# Side-chain changes in a minibinder against a Streptomyces SH3 domain-containing protein

The site considered here, on an SH3 domain-containing protein from Streptomyces, places large tryptophan rings and smaller nonpolar side chains among acidic residues. A binder faces the problem of covering the greasy surfaces while leaving the nearby carboxylates either in water or paired with polar partners.

Target sequence: MKIRRALATAAATAALAGGLTAAPATADTNAAAVTCNGWGTHTDVDDWDEVRWDIPRAYIRSGPYAECSSEYTLGSAALVDISCYVVNDYGRKWTYVVYHTQGYIFHGWVYDVNLTYGGSRRAC

Starting design, a helical minibinder of 69 residues: MSALERFLRYLQSPDFRRLVDLLHAGRKPSAADAAFVLAVFRRFRGLYRQMSEEDKARARSEYARVLNQ

A model of the two together, with the target as the first chain:
């Protein structure tokens, strides 16, 4: 299968040099830091999802990035209430979930790909 | 029969037991197995959406209990 990366490879460098159409210098993202806070708390749930049955686990994270700390580990088929989604700076959708267990409540961000129905359809 | 009562009955059904068994099988599921699992989840989700918040709390607790037996 052909890789469809419409990235720098084409025309990139020459287009930017010396006042030409920008050759895209590939931005050097020196280990870009992600922001794990500031995305809000969204416990106004209105639907259900569950962790995909064919993966062993998914994480409830402090922010909508894989780099953010895990607050709780969900197992296969674990049922979650869902609130709303955001799209992070990498263009990936994460859903805010609420999970009740043993008298405790955990809430935070779950990567939509790990949810059977793809998470919330409501933007935060 | 209430949505909660139907949900709780379905948790005790052979269909749900089969789902739990498939979760533990450790093999790649067939297309038929995958379709079965999704149908089971769709039924639970449909019932859950009909419940009061109080009934949803009970459904969540029982679902987690039975899933983890």
């Amino acid at each position: 299968m052909k890789i469809r990366r419409a990235l720098a490879t084409a025309a990139a460098t020459a287009a930017l040099a010396g006042g030409l159409t920008a050759a895209p210098a590939t931005a050097d993202t020196n280990a870009a830091a992600v922001t794990c806070n500031g995305w809000g708390t969204h416990t106004d749930v209105d639907d259900w999802d569950e962790v995909r049955w064919d993966i062993p686990r998914a994480y409830i994270r402090s922010g909508p990035y894989a780099e953010c700390s895990s607050e709780y580990t969900l197992g296969s088929a674990a049922l979650v209430d869902i609130s709303c989604y955001v799209v992070n700076d990498y263009g990936r959708k994460w859903t805010y979930v609420v999970y009740h267990t043993q008298g405790y409540i955990f809430h935070g961000w779950v990567y939509d790909v790990n949810l059977t129905y793809g998470g919330s359809r409501r933007a935060c | 029969m209430s949505a909660l009562e139907r949900f709780l009955r379905y948790l005790q059904s052979p269909d749900f037991r089969r789902l739990v068994d498939l979760l533990h099988a450790g093999r790649k599921p067939s297309a038929a197995d995958a379709a079965f699992v999704l149908a089971v989840f769709r039924r639970f989700r449909g019932l859950y959406r009909q419940m009061s918040e109080e009934d949803k709390a009970r459904a969540r607790s029982e679902y987690a209990r039975v899933l983890n037996q």

All structures here are modeled, and the effects on binding are estimates that no experiment has checked. Each candidate is made from the running best, initially the starting design, and is compared with it.

## 1. R45F

Binder Arg45, in helix 3, forms a salt bridge with target Asp47, hydrogen-bonds to the backbone of target Trp48, and lies against Trp48 and Tyr117. With phenylalanine here, the candidate is predicted to bind far more weakly, and it has no reliable modeled placement. A phenyl ring offers packing surface but neither charge nor hydrogen-bond donors, which probably explains the loss.

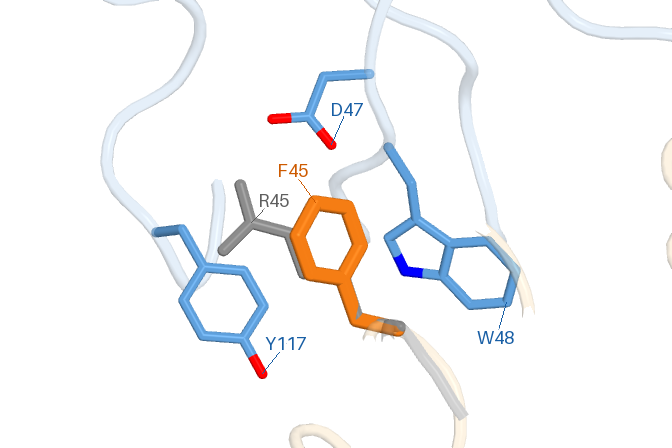
R45F overlaid on the earlier design's pose, with the old side chain in gray, the new one in orange, and target Asp47, Trp48 and Tyr117 in blue. Each close-up shows one of several predicted models, with close polar atoms joined by dashes; the text goes by what most predictions agree on, which may be fewer bonds.

## 2. F41I

Phe41, also in binder helix 3, rests against target Glu50, Trp53 and Ala77. The change to isoleucine is predicted to be severely damaging and leaves the binding geometry uncertain. Isoleucine is still hydrophobic, but its short, branched side chain probably cannot span the surface that the flat ring covers.

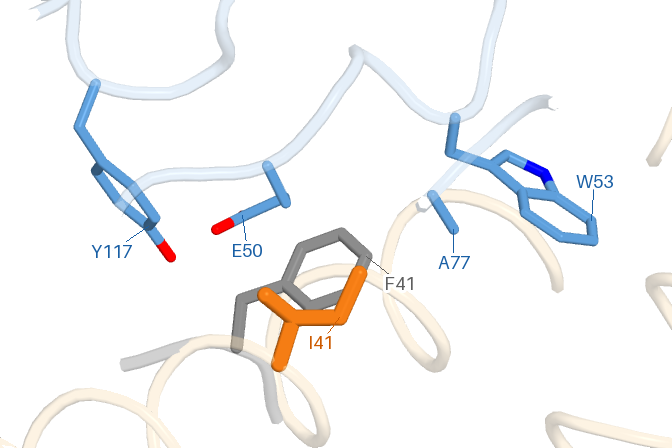
F41I with target Glu50, Trp53, Ala77 and Tyr117.

## 3. R60L

In binder helix 4, Arg60 lies along target Leu79 and His100 and pairs its charge with Asp81. The leucine candidate is expected to be a much weaker binder. Its contacts cannot be assigned with confidence, but a likely cause is that leucine lacks both the reach and the positive charge needed for the salt bridge.

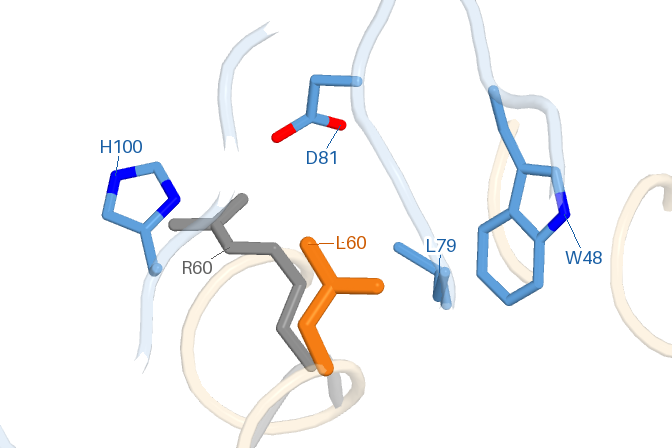
R60L overlaid on the earlier design's pose, with target Trp48, Leu79, Asp81 and His100.

## 4. L23Q

Leu23, in binder helix 2, makes nonpolar contact with target Trp53 and Ala77. Glutamine in its place is predicted to be highly damaging, and no dependable bound arrangement emerges. An amide is costly to remove from water, and this patch may offer it no compensating hydrogen bonds.

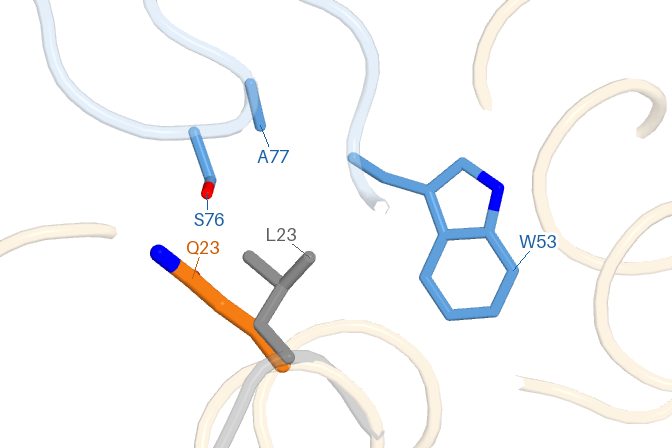
L23Q overlaid on the earlier design's pose, with target Trp53, Ser76 and Ala77.

## 5. Y48R

Binder Tyr48, in helix 3, sits against target Trp48 and hydrogen-bonds to target Asp81. A candidate with arginine here is predicted to bind more weakly, and the model does not settle on a placement. Arginine could in principle pair with the aspartate, but its flexible chain may be a poor substitute for a rigid ring beside the tryptophan.

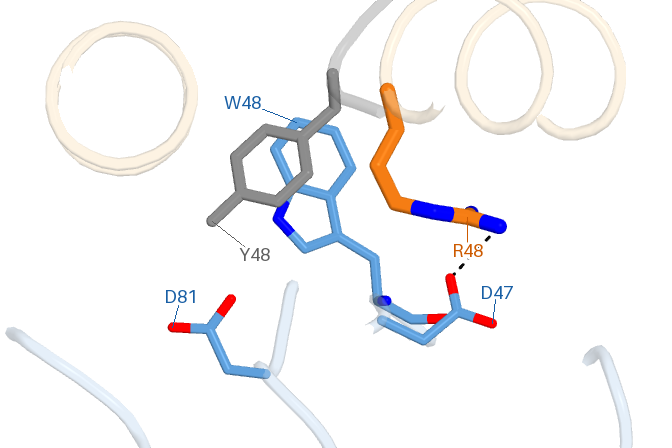
Y48R with target Asp47, Trp48 and Asp81.

## 6. R45I

Isoleucine replaces binder Arg45, the partner of target Asp47, Trp48 and Tyr117. A much weaker binder is expected, with no trustworthy geometry from which to read new contacts. An aliphatic side chain thus fares as poorly as an aromatic one, suggesting that nonpolar bulk cannot replace the salt bridge and backbone hydrogen bond.

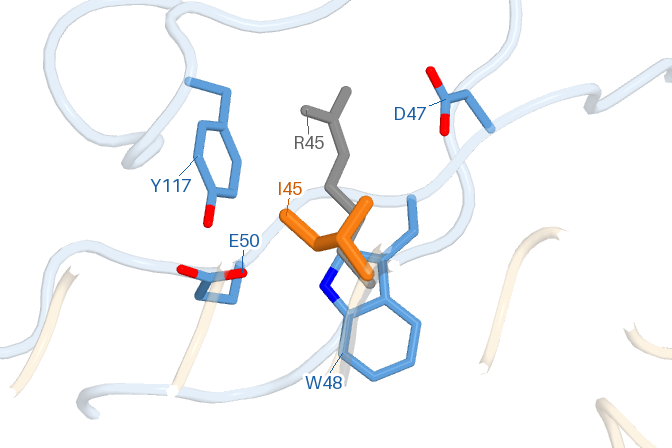
R45I overlaid on the earlier design's pose, with target Asp47, Trp48, Glu50 and Tyr117.

## 7. L23G

Glycine removes the side chain with which binder Leu23 touches target Trp53 and Ala77. The change is predicted to be damaging, though less so than glutamine, and the bound position is unresolved. Lost nonpolar contact is a plausible cause, and the flexibility of glycine may also loosen helix 2.

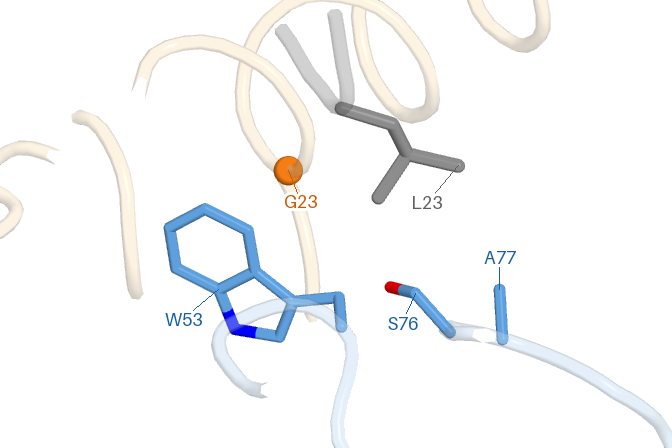
L23G with target Trp53, Ser76 and Ala77.

## 8. R60Y

Tyrosine takes the place of binder Arg60, which contacts target Leu79 and His100 and forms a salt bridge with Asp81. This candidate is predicted to bind far more weakly and cannot be placed reliably. Together with R60L, the result suggests that the position depends on a long cationic side chain, for which even a hydroxyl-bearing ring is inadequate.

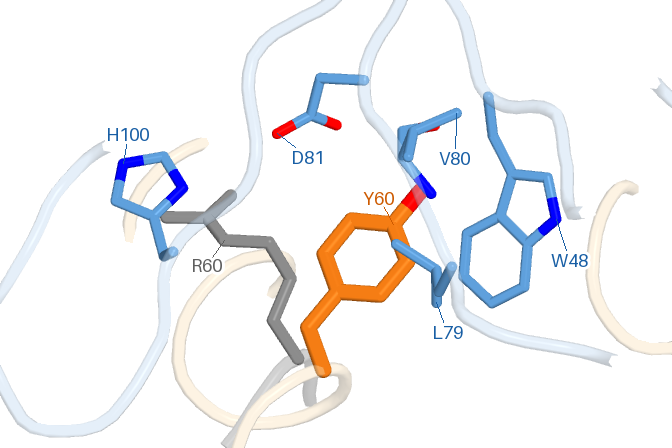
R60Y overlaid on the earlier design's pose, with target Trp48, Leu79, Val80, Asp81 and His100.

## 9. Y48T

Binder Tyr48, with its ring on target Trp48 and its hydrogen bond to target Asp81, becomes threonine. The change is predicted to be very damaging, and the modeled complex is uncertain. Threonine keeps a hydroxyl, but probably holds it too close to the helix to reach the aspartate, and it offers little surface to the tryptophan.

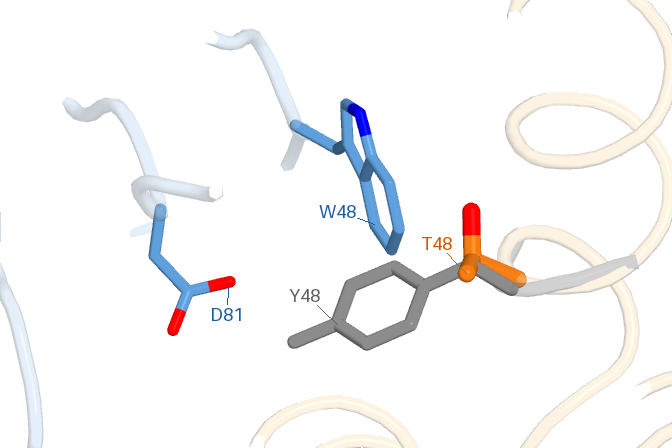
Y48T overlaid on the earlier design's pose, with target Trp48 and Asp81.

## 10. R27G

Arg27 lies in a binder loop and makes no persistent contact with the target. Changing it to glycine is predicted to be advantageous, and this candidate replaces the starting design as the running best. Gly27 has no lasting target partner either, so the contacts do not explain the gain. One possibility is that glycine lets the loop turn with less strain.

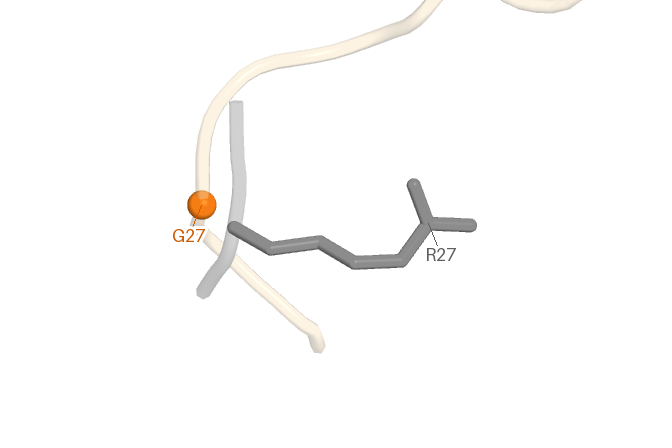
R27G, with no target residue near enough to be drawn.

## 11. Y63F

Binder Tyr63, in helix 4, hydrogen-bonds to the backbone of target Ala77 and leans on Leu79. With phenylalanine here, the candidate is expected to be a far weaker binder than the running best. No well-defined complex is obtained. Because the change removes only the hydroxyl, loss of the backbone hydrogen bond is the most likely cause.

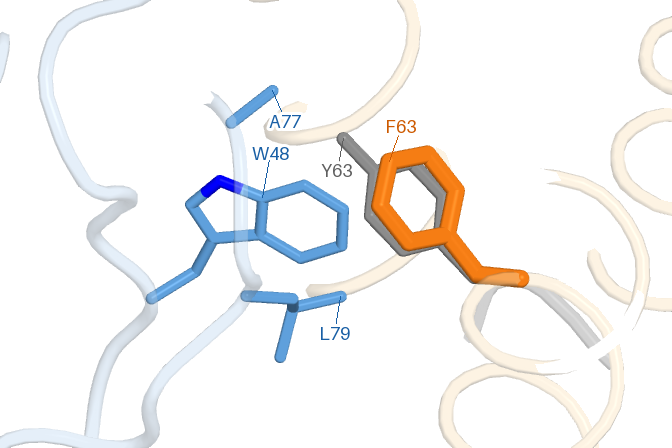
Y63F overlaid on the earlier design's pose, with target Trp48, Ala77 and Leu79.

## 12. R45I

Isoleucine again replaces binder Arg45 at its contact with target Asp47, Trp48 and Tyr117, now in a design carrying Gly27. The change is predicted to be severely damaging here too, and the placement remains doubtful. The altered loop apparently does not reduce the dependence on this arginine.

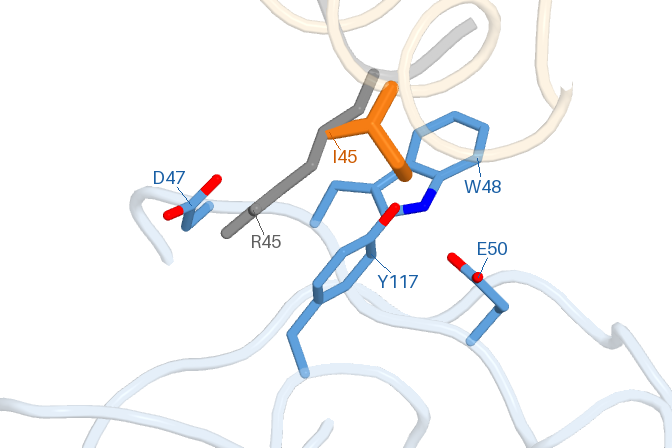
R45I superimposed on the earlier design's pose, beside target Asp47, Trp48, Glu50 and Tyr117.

## 13. F44L

Phe44, in binder helix 3, presses against target Trp48. The leucine candidate is predicted to bind much more tightly and becomes the running best, carrying R27G and F44L.

Leu44 still touches the tryptophan. A backbone hydrogen bond between binder Arg42 and target Tyr117, present at the start but not seen with R27G alone, also returns. The smaller side chain may fit the space better and allow helix 3 to seat more closely.

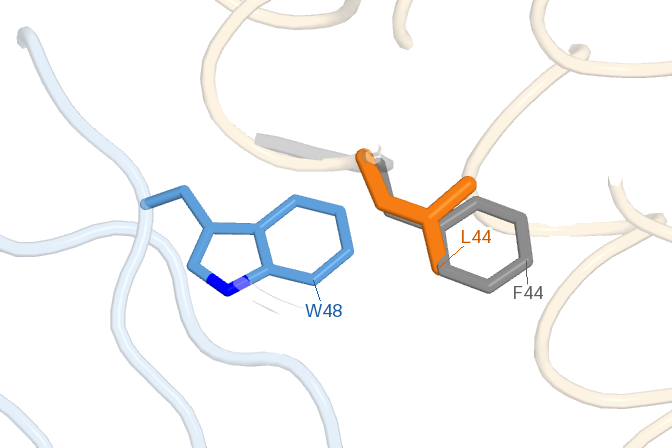
F44L with target Trp48.

## 14. Y63F

In the running best, binder Tyr63 touches target Trp48 as well as Leu79 and keeps its hydrogen bond to the Ala77 backbone. Substituting phenylalanine is again expected to give a much weaker binder, with no secure placement. The same result in both backgrounds strengthens the inference that the hydroxyl helps anchor helix 4.

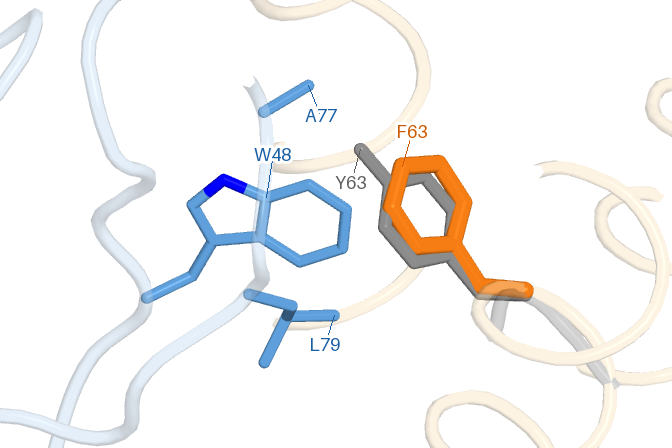
Y63F superimposed on the earlier design's pose, beside target Trp48, Ala77 and Leu79.

## 15. Y48L

Leucine replaces binder Tyr48, which still contacts target Trp48 and hydrogen-bonds to target Asp81. The candidate is predicted to bind far more weakly, and its contacts cannot be read with confidence. Arginine, the least damaging replacement tried here, is long and can donate hydrogen bonds. This suggests that reaching the aspartate matters alongside covering the tryptophan.

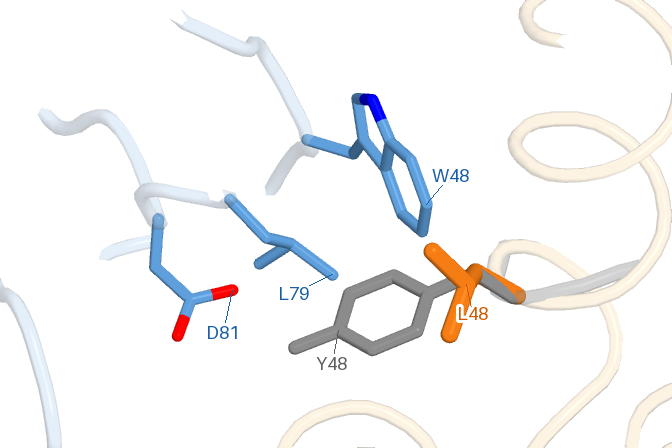
Y48L overlaid on the earlier design's pose, with target Trp48, Leu79 and Asp81.

## 16. V37A

Val37, in binder helix 3, touches target Trp53. Shortening it to alanine is predicted to be tolerated, with essentially unchanged binding, and the running best keeps valine. Ala37 still reaches the tryptophan, so the extra methyl groups of valine appear to add little.

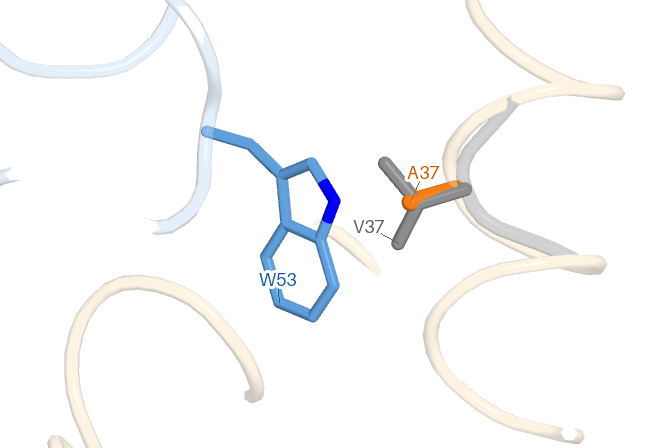
V37A with target Trp53.

## 17. R45H

Histidine replaces binder Arg45, which pairs with target Asp47, bonds to the Trp48 backbone, and rests on Trp48 and Tyr117. The result is expected to be a far weaker binder.

His45 hydrogen-bonds to target Asp47 and touches Trp48, but the salt bridge, the backbone bond and the Tyr117 contact disappear. Elsewhere in the binder, Arg42 loses its backbone hydrogen bond to target Tyr117, Arg49 its salt bridge with target Asp47, and Tyr63 its contact with target Trp48. The shorter, mostly neutral histidine seems unable to hold the surrounding interface in register.

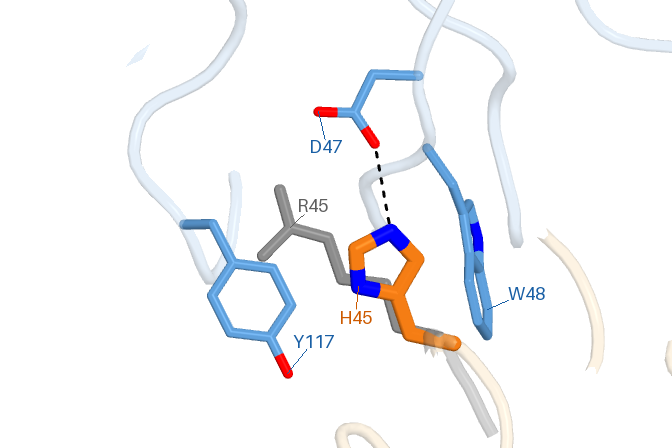
R45H with target Asp47, Trp48 and Tyr117.

## 18. L23V

Binder Leu23 contacts target Trp53, Ser76 and Ala77 in the running best. The change to valine is predicted to be advantageous and is carried forward.

Val23 touches only target Ser76, while the neighboring binder Leu22 gains contact with Trp53. A shorter side chain may let helix 2 settle so that adjacent residues share the patch. Unlike glutamine or glycine, valine also keeps a nonpolar side chain at this position.

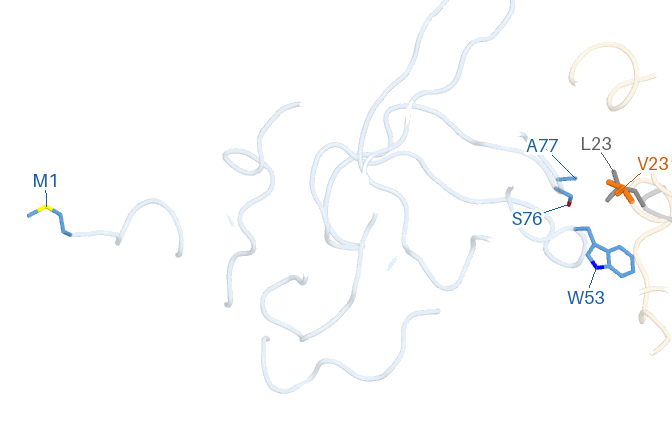
L23V with target Met1, Trp53, Ser76 and Ala77.

## Final design and interface preferences

The best design of the series carries R27G, F44L and L23V. It is predicted to bind much more tightly than the starting design, and its interface is modeled with confidence.

Final sequence: MSALERFLRYLQSPDFRRLVDLVHAGGKPSAADAAFVLAVFRRLRGLYRQMSEEDKARARSEYARVLNQ

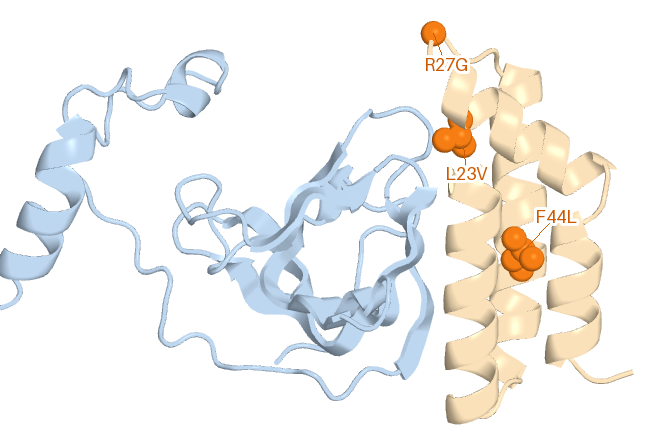
The whole final complex, with the target in pale blue, the binder in pale orange, and side chains that differ from the start as orange spheres.

The predictions favor side chains that combine packing with a well-placed polar group. Binder positions 45 and 60 call for arginine, whose chain lies on the target while its charged end meets Asp47 or Asp81, respectively. Binder positions 48 and 63 call for tyrosine, whose ring covers nonpolar surface while its hydroxyl reaches target Asp81 or the Ala77 backbone.

Around the target's tryptophans, the preferred size depends on position. The predictions favor phenylalanine at binder position 41 beside target Trp53, leucine over phenylalanine at 44 beside target Trp48, and a compact valine at 23, with Leu22 helping to cover Trp53. Binder position 37 accepts valine or alanine, and glycine is preferred to arginine at loop position 27. Binder Phe7, Pro29, Arg42, Arg49 and Leu67 also contact the target, but like Leu22 they are not varied, so their preferences are unknown.

The changes to avoid, according to the predictions, are those that remove the charge at binder position 45 or 60, replace the tyrosine at 48, drop the hydroxyl at 63, trade the ring at 41 for a short branched chain, or leave position 23 polar or without a side chain.